Biochemist: What is the target, and where does the binder sit on it?

Structural biologist: It is a nucleotidyltransferase from Myxococcales, possibly just one domain. The binder, an antibody Fv, covers a helix, the loop after it and a nearby strand. All the structures and binding effects we discuss are computed, not measured.

Biochemist: The target sequence is: MNSDFDALLSRLAQYRVKYLVVGGYAVIHYCEPRYTKDIDIFVEASVVNAGRLRSALEDFAGPLPELSDEDLCDPKRVIMMGRPPTRIDILKSIDGVRFQTAWRNRARVKIGDRMVNLISRRDLIRNKQASGRPQDLLDLAWLRAK

The starting Fv is: VH: QVQLVQSGAEVKKPGSSVKVSCKASGGIFSSYTFSWVRQAPGQGLEWMGWIAPFNGKKNYAQKFQGRVIITADESSNTAYMELNSLKSEDTAVYYCAKRWSILGGPIDTGDSGYNFIWGQGTMVTVSS VL: DIVLTQTPLSLPVSLGDQASISCRSSQSLLTSSGNTFLHWYLQKPGQSPKLLIYKVSNRASGVPDRFSGSGSGTDFTLKISRVEAEDLGVYFCSQLASNGRLTFGAGTKLELK

Predicted starting complex, target first:
Amino acid sequence: MNSDFDALLSRLAQYRVKYLVVGGYAVIHYCEPRYTKDIDIFVEASVVNAGRLRSALEDFAGPLPELSDEDLCDPKRVIMMGRPPTRIDILKSIDGVRFQTAWRNRARVKIGDRMVNLISRRDLIRNKQASGRPQDLLDLAWLRAK
Amino acid sequence: QVQLVQSGAEVKKPGSSVKVSCKASGGIFSSYTFSWVRQAPGQGLEWMGWIAPFNGKKNYAQKFQGRVIITADESSNTAYMELNSLKSEDTAVYYCAKRWSILGGPIDTGDSGYNFIWGQGTMVTVSS
Amino acid sequence: DIVLTQTPLSLPVSLGDQASISCRSSQSLLTSSGNTFLHWYLQKPGQSPKLLIYKVSNRASGVPDRFSGSGSGTDFTLKISRVEAEDLGVYFCSQLASNGRLTFGAGTKLELK
């Protein structure tokens, strides 16, 4: 696991942020290992969780005066960090999946040396079906081939 | 490897306006916060305001509220600062500075989020 | 706005001296997350400011260990254990509060006697 990703996940855990790893890292967990450059983090869009997220991000990378607490909750805003290949996306919504349902269904898995909260296989399939982009359709084929 | 290149020196008359440009190269432009800071001759640093192109949010220092307009143009990777109703006490070097933030810089737990990358400065002289 | 007051404004030294610079804020800089976003910069003549210390006491990359920062709440100190010629210039404290307003101290000129 990239050291920046591990450092971020450490802070998310430390500050008790409700989060789920989704996207390519989740696909790798359920399917064949492949190289991925990005990590996608799905967070609960609540006032309480936004405060926790702000504390974690400020400890990780510094103050965020440009982001209001409303921005941290806004499902239309993606918080993007870094540059490819080390890109982190923090999402407050994903297609076809509600956070509360995915949280209850979450897997707790070891990625590298770290225990992380991961979207369930079923919810990942629902997300990929709803998104429908070319890469999502490829990921669906892998996820369904089990 | 982000660099900030500012427009050249200007000489202005009192009551006029100046618009200083700050072109960024490298990185994702919308992922930075751009601050404008001035330094009068022999004086300290004075923050004027910032813009976050990510969401269009701005914040101006109270002293400059109503006189300063800070904008950003993502298509040209350029931030701008316009200062209106110039006075002789506005004679200063004007810096743009960007902060590596969680929104666009390298991701690490070190000094990256606190270290400003500064433009070369633009001397603005206000004289009659 | 938060006001940062630096003392002294001018600090004459001989090479090899210890130097100490104070920065006091008009209100506490301790955030609800337990962080304090108080930083120190050095500006040499003809140059833009360079970061020395971030979050009160952390040295920036490449900064020698003769520089140290300390303090909490409203009172902060930068110390140089043995001043070298390359340390001459103007030192600024700064803060970026959660209200989005960046402020700087007036500066302390470190100069030879």

How do they meet?

Structural biologist: H: and L: mark the antibody's heavy and light chains, each numbered sequentially, and unprefixed residues are the target's. In CDR-H3, H:Ile102 and H:Leu103 lie against a hydrophobic patch of Leu57, Leu64, Leu67, Ile79 and Met81. Other antibody side chains surround the loop from Gly62 to Glu66, where H:Arg99 forms a salt bridge with Glu66.

Biochemist: What does the first trial, H:Phe54Leu, do?

Structural biologist: It ranks higher and becomes the incumbent, the best design so far. This CDR-H2 phenylalanine only grazes Arg77, and leucine makes no lasting contact. Elsewhere, H:Ile102 gains a backbone hydrogen bond with Gly82 but leaves Ile79, and H:Asn55 loses its bond to Asp71. Any benefit is probably indirect.

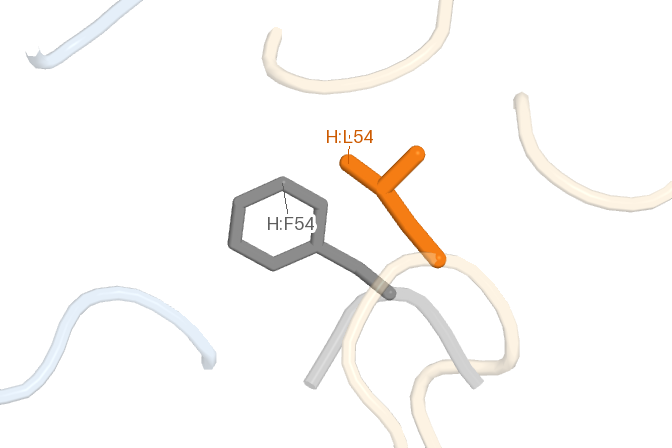
H:Phe54Leu, with the old binder laid onto the new pose; close-ups show old side chains gray, new ones orange and target residues blue, though none is near enough here. Here and below, any dashes link polar atoms that lie close in one sampled model; a bond that most other predictions lack is treated as absent in the text.

Biochemist: And H:Asn55Arg/H:Lys57Asn?

Structural biologist: Predicted binding is much weaker. In CDR-H2, H:Arg55 trades a hydrogen bond to the Glu66 backbone for a salt bridge with Asp71, but comes close to Arg77, a like charge. H:Asn57 bonds to the Glu66 backbone, yet lacks the lysine's bond to the Pro65 backbone and its packing against Glu66. Repulsion or lost packing may outweigh the new bridge.

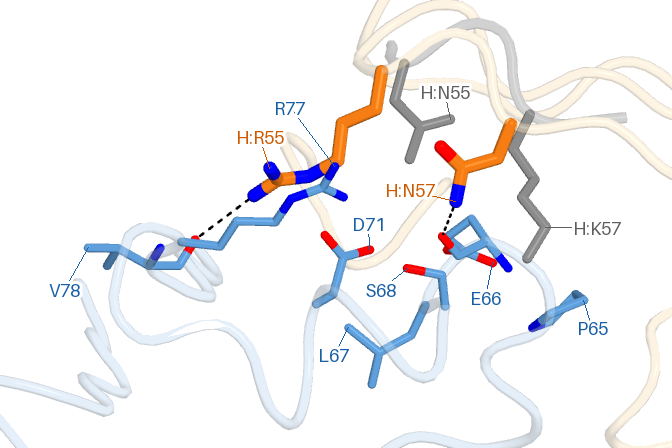
H:Asn55Arg/H:Lys57Asn near Pro65, Glu66, Asp71 and Arg77.

Biochemist: How does H:Gly105Phe fare?

Structural biologist: It ranks far lower. The CDR-H3 glycine only brushes Gly82 and Arg83, and the variant cannot be placed reliably on the target. The loop may not accommodate a ring in this design, but there are no dependable contacts to judge by.

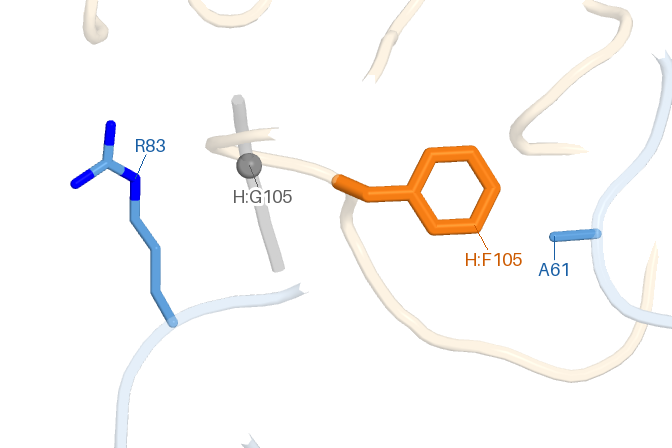
H:Gly105Phe laid onto the earlier pose, near Ala61 and Arg83.

Biochemist: What about L:Lys55Arg?

Structural biologist: Its rank is essentially unchanged, so the incumbent stays. Either residue forms a salt bridge from CDR-L2 to Asp59, while small gains and losses occur elsewhere. The two positive side chains seem interchangeable here.

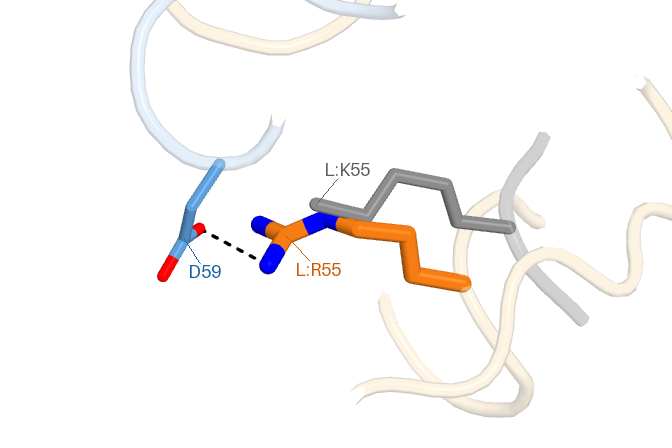
L:Lys55Arg beside Asp59.

Biochemist: What happens with H:Ser101Gln/H:Gly104Lys?

Structural biologist: The pair is computed to be strongly unfavorable. In the incumbent's CDR-H3, H:Ser101 hydrogen-bonds to Glu66 and the H:Gly104 backbone to Arg83. The variant has no trustworthy binding mode. Longer side chains could crowd the loop, though either mutation might be responsible.

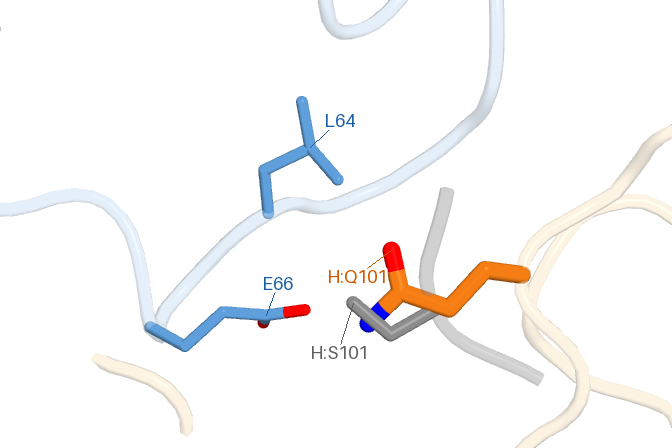
H:Ser101Gln laid onto the earlier pose, near Leu64 and Glu66.

Biochemist: And H:Ile107Val/L:Leu96His?

Structural biologist: This ranks far lower. H:Ile107 nestles among Asp4, Phe60, Gly82 and Ile88, while L:Leu96 in CDR-L3 rests on Pro63. The variant's placement is uncertain, so I can only infer that trimming one nonpolar contact or making the other polar is costly.

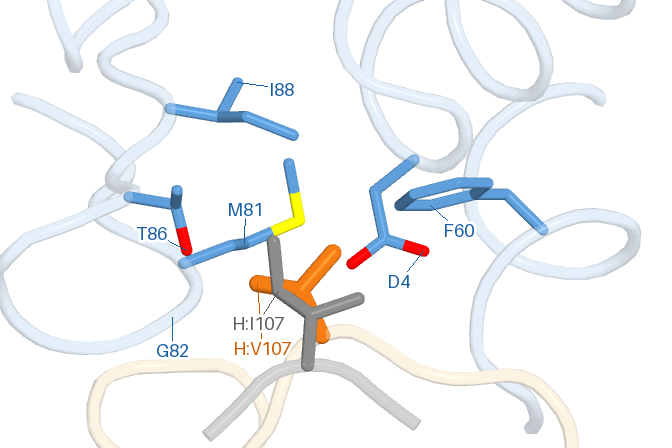
H:Ile107Val among Asp4, Phe60, Met81, Gly82 and Ile88.

Biochemist: Where does H:Leu103Arg/H:Thr109Ser land?

Structural biologist: The modelled interface deteriorates. The leucine lies against Glu66 and Leu67, whereas arginine merely skims Met80 and Gly82. Serine loses the threonine's contact with Phe60. H:Trp100 picks up Ala61 and Met81, but apparently cannot compensate. A charge plausibly suits this greasy patch poorly, although both mutations remove packing.

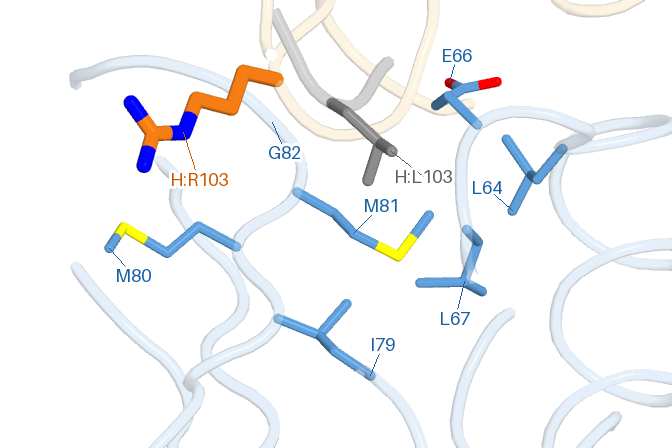
H:Leu103Arg near Glu66, Leu67, Met80 and Gly82.

Biochemist: What comes of H:Thr33Ile/L:Asn99Ser?

Structural biologist: Predicted binding is stronger, and both mutations carry forward. In CDR-H1, isoleucine packs against Glu66, which threonine scarcely reaches, perhaps using the glutamate's nonpolar stem. L:Ser99 stays marginal to Pro65, like the asparagine before it. H:Ile107 gains Thr86, and the design advances despite losing the bridge from H:Arg99 to Glu66. Neither mutation can be credited alone.

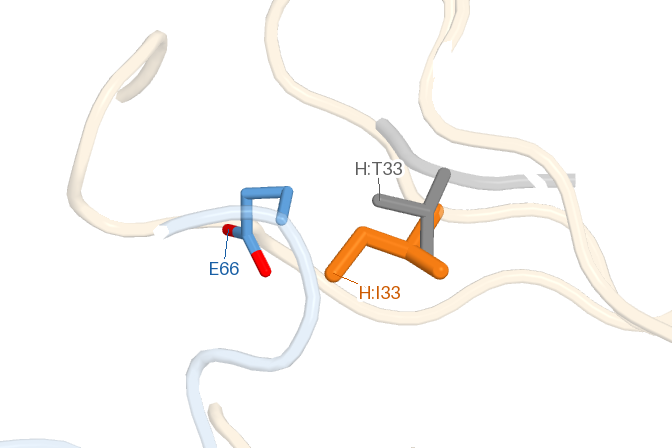
H:Thr33Ile beside Glu66.

Biochemist: How about H:Pro53Val/H:Asp111Glu?

Structural biologist: It ranks higher and is the new incumbent. Neither position, in CDR-H2 and CDR-H3 respectively, holds a steady contact before or after, and H:Ile107 actually loses Thr86. The contacts do not explain this gain.

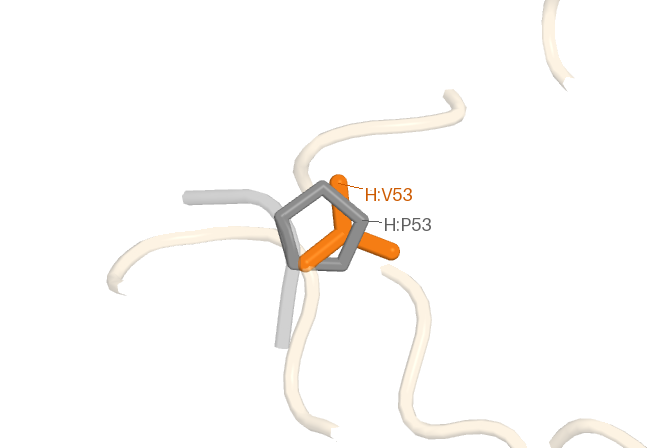
H:Pro53Val, with no target residue near enough to draw.

Biochemist: And H:Tyr114Thr/L:Asn35Leu?

Structural biologist: That is expected to reduce affinity. The CDR-H3 tyrosine packs on Gly62 and Pro63 and hydrogen-bonds to the backbone at Glu58 and Gly62. Threonine keeps none of this, presumably being too short. In CDR-L1, leucine still touches Asp59 but cannot supply the asparagine's hydrogen bond. Either loss could matter.

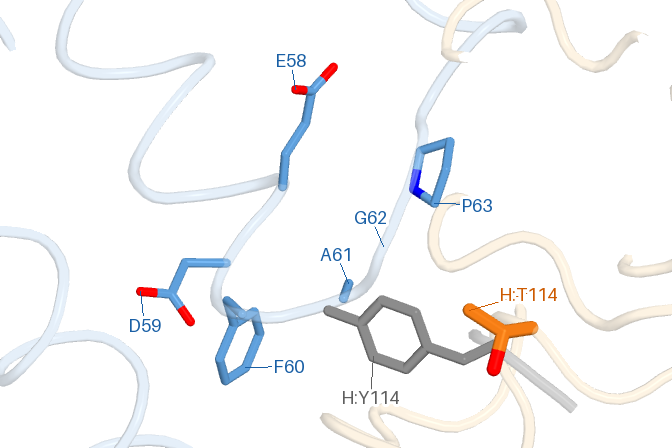
H:Tyr114Thr near Glu58, Gly62 and Pro63.

Biochemist: What does H:Ala52Ser/H:Gly105Tyr give?

Structural biologist: The modelled interface deteriorates sharply. Serine loosens the alanine's packing against Glu66, and tyrosine, for all its size, only grazes Gly82. H:Arg99 also loses its hydrogen bond to the Pro63 backbone. The variant seems to add bulk without gaining contact.

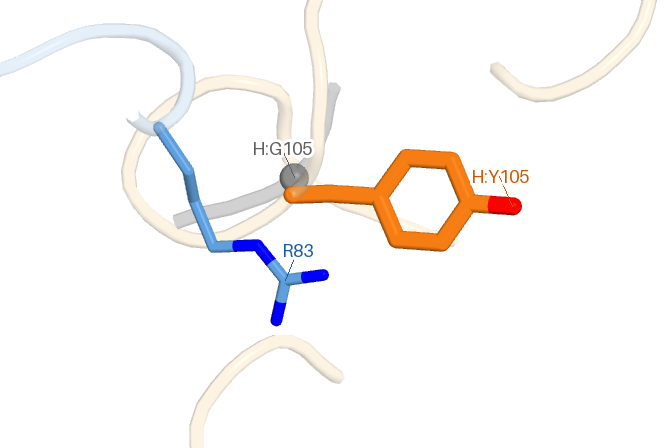
H:Gly105Tyr near Arg83.

Biochemist: What is the result for H:Ile102Gly/L:Leu96Tyr?

Structural biologist: Much weaker binding is predicted. Glycine gives up the isoleucine's packing on Phe60, Ala61 and Met81, making just a backbone bond to Glu66, while the Gly82 backbone bond passes to H:Leu103. L:Tyr96 still rests on Pro63. Uncovering the hydrophobic patch is the likelier cause, though it is not isolated.

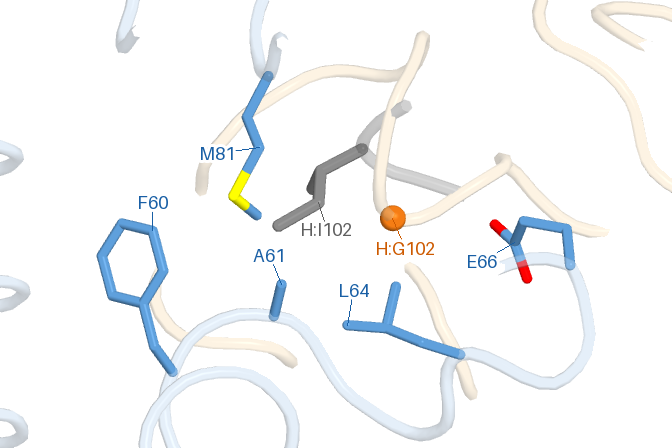
H:Ile102Gly near Phe60, Ala61, Glu66 and Met81.

Biochemist: And H:Lys58Thr/H:Gly105Phe?

Structural biologist: The modelled interface improves, making this the incumbent. H:Thr58 in CDR-H2, like the lysine, has no steady contact. H:Phe105, unlike the glycine, packs on Ala61 and Met81 and bonds backbone to backbone with Gly82. H:Ile102 gives up Phe60, Ala61 and Gly82, gaining Leu67 and a backbone bond to Glu66, while H:Gly104 pairs with the Met80 backbone. The loop appears to reseat around the ring.

H:Gly105Phe alone ranks far lower in the earlier design, so its effect seems to depend on H:Thr58, the mutations adopted in between, or both.

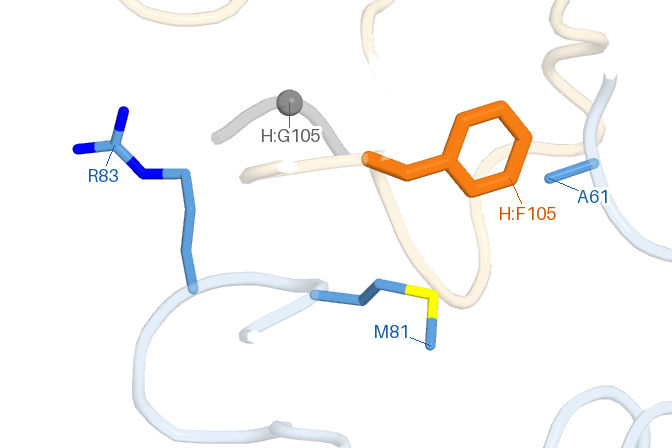
H:Gly105Phe near Ala61, Met81 and Arg83.

Biochemist: How does H:Gly113Ser/L:Asn35Phe do?

Structural biologist: It is expected to reduce affinity greatly. Serine loses the glycine's backbone hydrogen bond with Ala61, perhaps because a side chain hinders such a close approach. L:Asn35 now only brushes Glu58 and Asp59, and phenylalanine is equally marginal against Arg11, Asp59 and Phe60. H:Phe105 also loses Ala61 and its Gly82 bond, suggesting that the disturbance spreads.

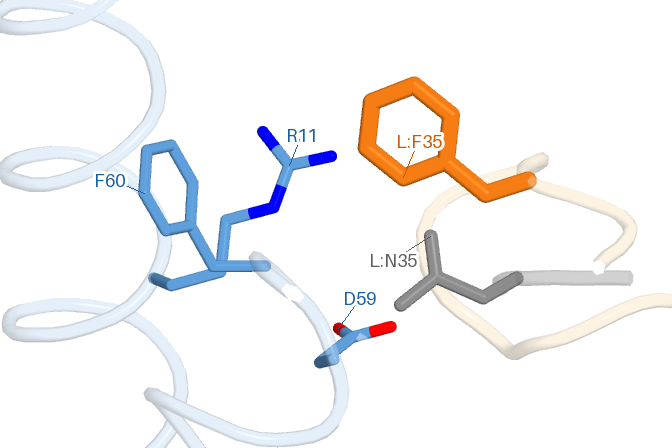
L:Asn35Phe near Arg11, Asp59 and Phe60, with the old binder laid onto the new pose.

Biochemist: What about H:Gly104Met/L:Asn35Asp?

Structural biologist: It ranks far lower, and no reliable complex emerges. Methionine may obstruct the glycine's backbone pairing with Met80, and aspartate would put a negative charge near Glu58 and Asp59. Both explanations are inferences.

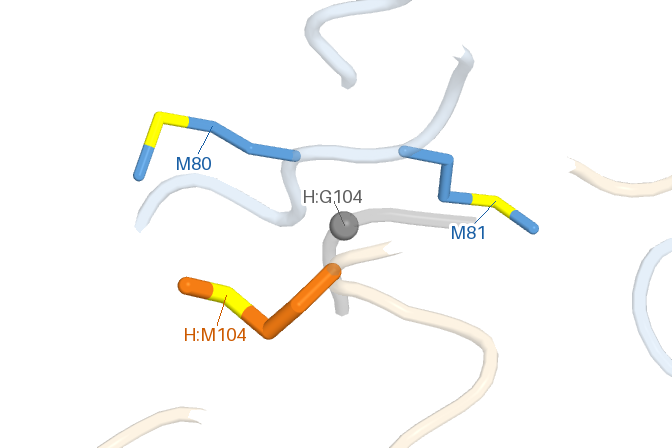
H:Gly104Met near Met80 and Met81.

Biochemist: And H:Ile102Trp/H:Leu103Ile?

Structural biologist: Those are computed to be highly unfavorable, and the binder shifts on the target. Tryptophan keeps Leu64, Met81 and the Glu66 bond, but exchanges Leu57 and Leu67 for Ala61. H:Ile103 keeps Leu67 but trades Ile79 for Glu66. The H:Gly104 pairing with Met80 disappears, though the H:Arg99 salt bridge returns. Shape seems to matter as well as hydrophobicity.

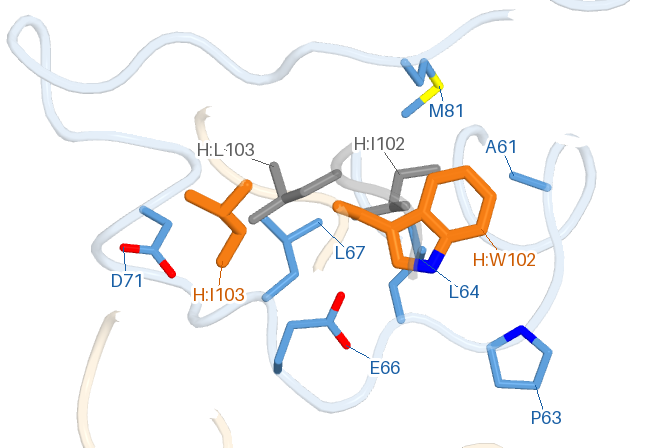
H:Ile102Trp/H:Leu103Ile near Ala61, Leu64, Glu66, Leu67 and Met81.

Biochemist: What does H:Ile102Ser/H:Tyr114Thr do?

Structural biologist: Predicted binding is far weaker, with no convincing placement. The isoleucine covers Leu57, Leu64, Leu67 and Met81, while the tyrosine lies over Gly62 and Pro63 and bonds to the Glu58 backbone. Small polar replacements probably cannot fill either role.

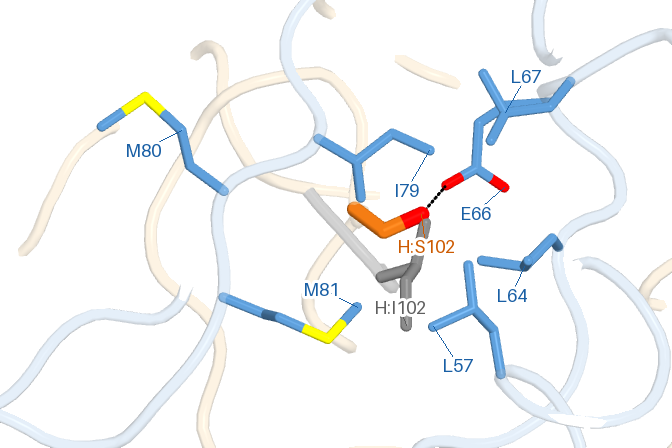
H:Ile102Ser near Leu57, Leu64, Leu67 and Met81.

Biochemist: Which design is best overall?

Structural biologist: The incumbent carrying H:Thr33Ile/H:Pro53Val/H:Phe54Leu/H:Lys58Thr/H:Gly105Phe/H:Asp111Glu/L:Asn99Ser. It ranks far higher than the start, and its interface is predicted with confidence.

Its sequence is: VH: QVQLVQSGAEVKKPGSSVKVSCKASGGIFSSYIFSWVRQAPGQGLEWMGWIAVLNGKTNYAQKFQGRVIITADESSNTAYMELNSLKSEDTAVYYCAKRWSILGFPIDTGESGYNFIWGQGTMVTVSS VL: DIVLTQTPLSLPVSLGDQASISCRSSQSLLTSSGNTFLHWYLQKPGQSPKLLIYKVSNRASGVPDRFSGSGSGTDFTLKISRVEAEDLGVYFCSQLASSGRLTFGAGTKLELK

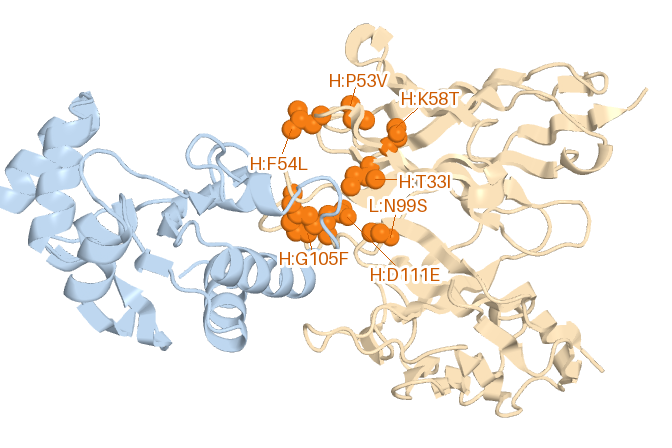
The final complex, with the target pale blue, the binder pale orange and side chains differing from the start as orange spheres.

Biochemist: So what does this target want from a binder?

Structural biologist: The predictions favor a well-fitted hydrophobic CDR-H3. H:Ile102 and H:Leu103 cover the target's leucines, Ile79 and Met81, and H:Ile107 reaches Met81, Thr86 and Ile88. H:Phe105 covers Ala61 and Met81, but only in a compatible background. Glycines at H:104 and H:113 allow backbone pairing with Met80 and Ala61.

Around that core, they favor H:Tyr114 and L:Leu96 against Pro63, small H:Ala52 and H:Ser101 beside Glu66, and H:Asn55 and H:Lys57 bonding to the target loop's backbone. At L:55, lysine and arginine serve equally.

They disfavor shrinking, charging or greatly enlarging the hydrophobic anchors, adding side chains at those two glycines, and placing like charges near Arg77 or Asp59. Most of that evidence comes from paired mutations, so the preference at any single position remains an inference.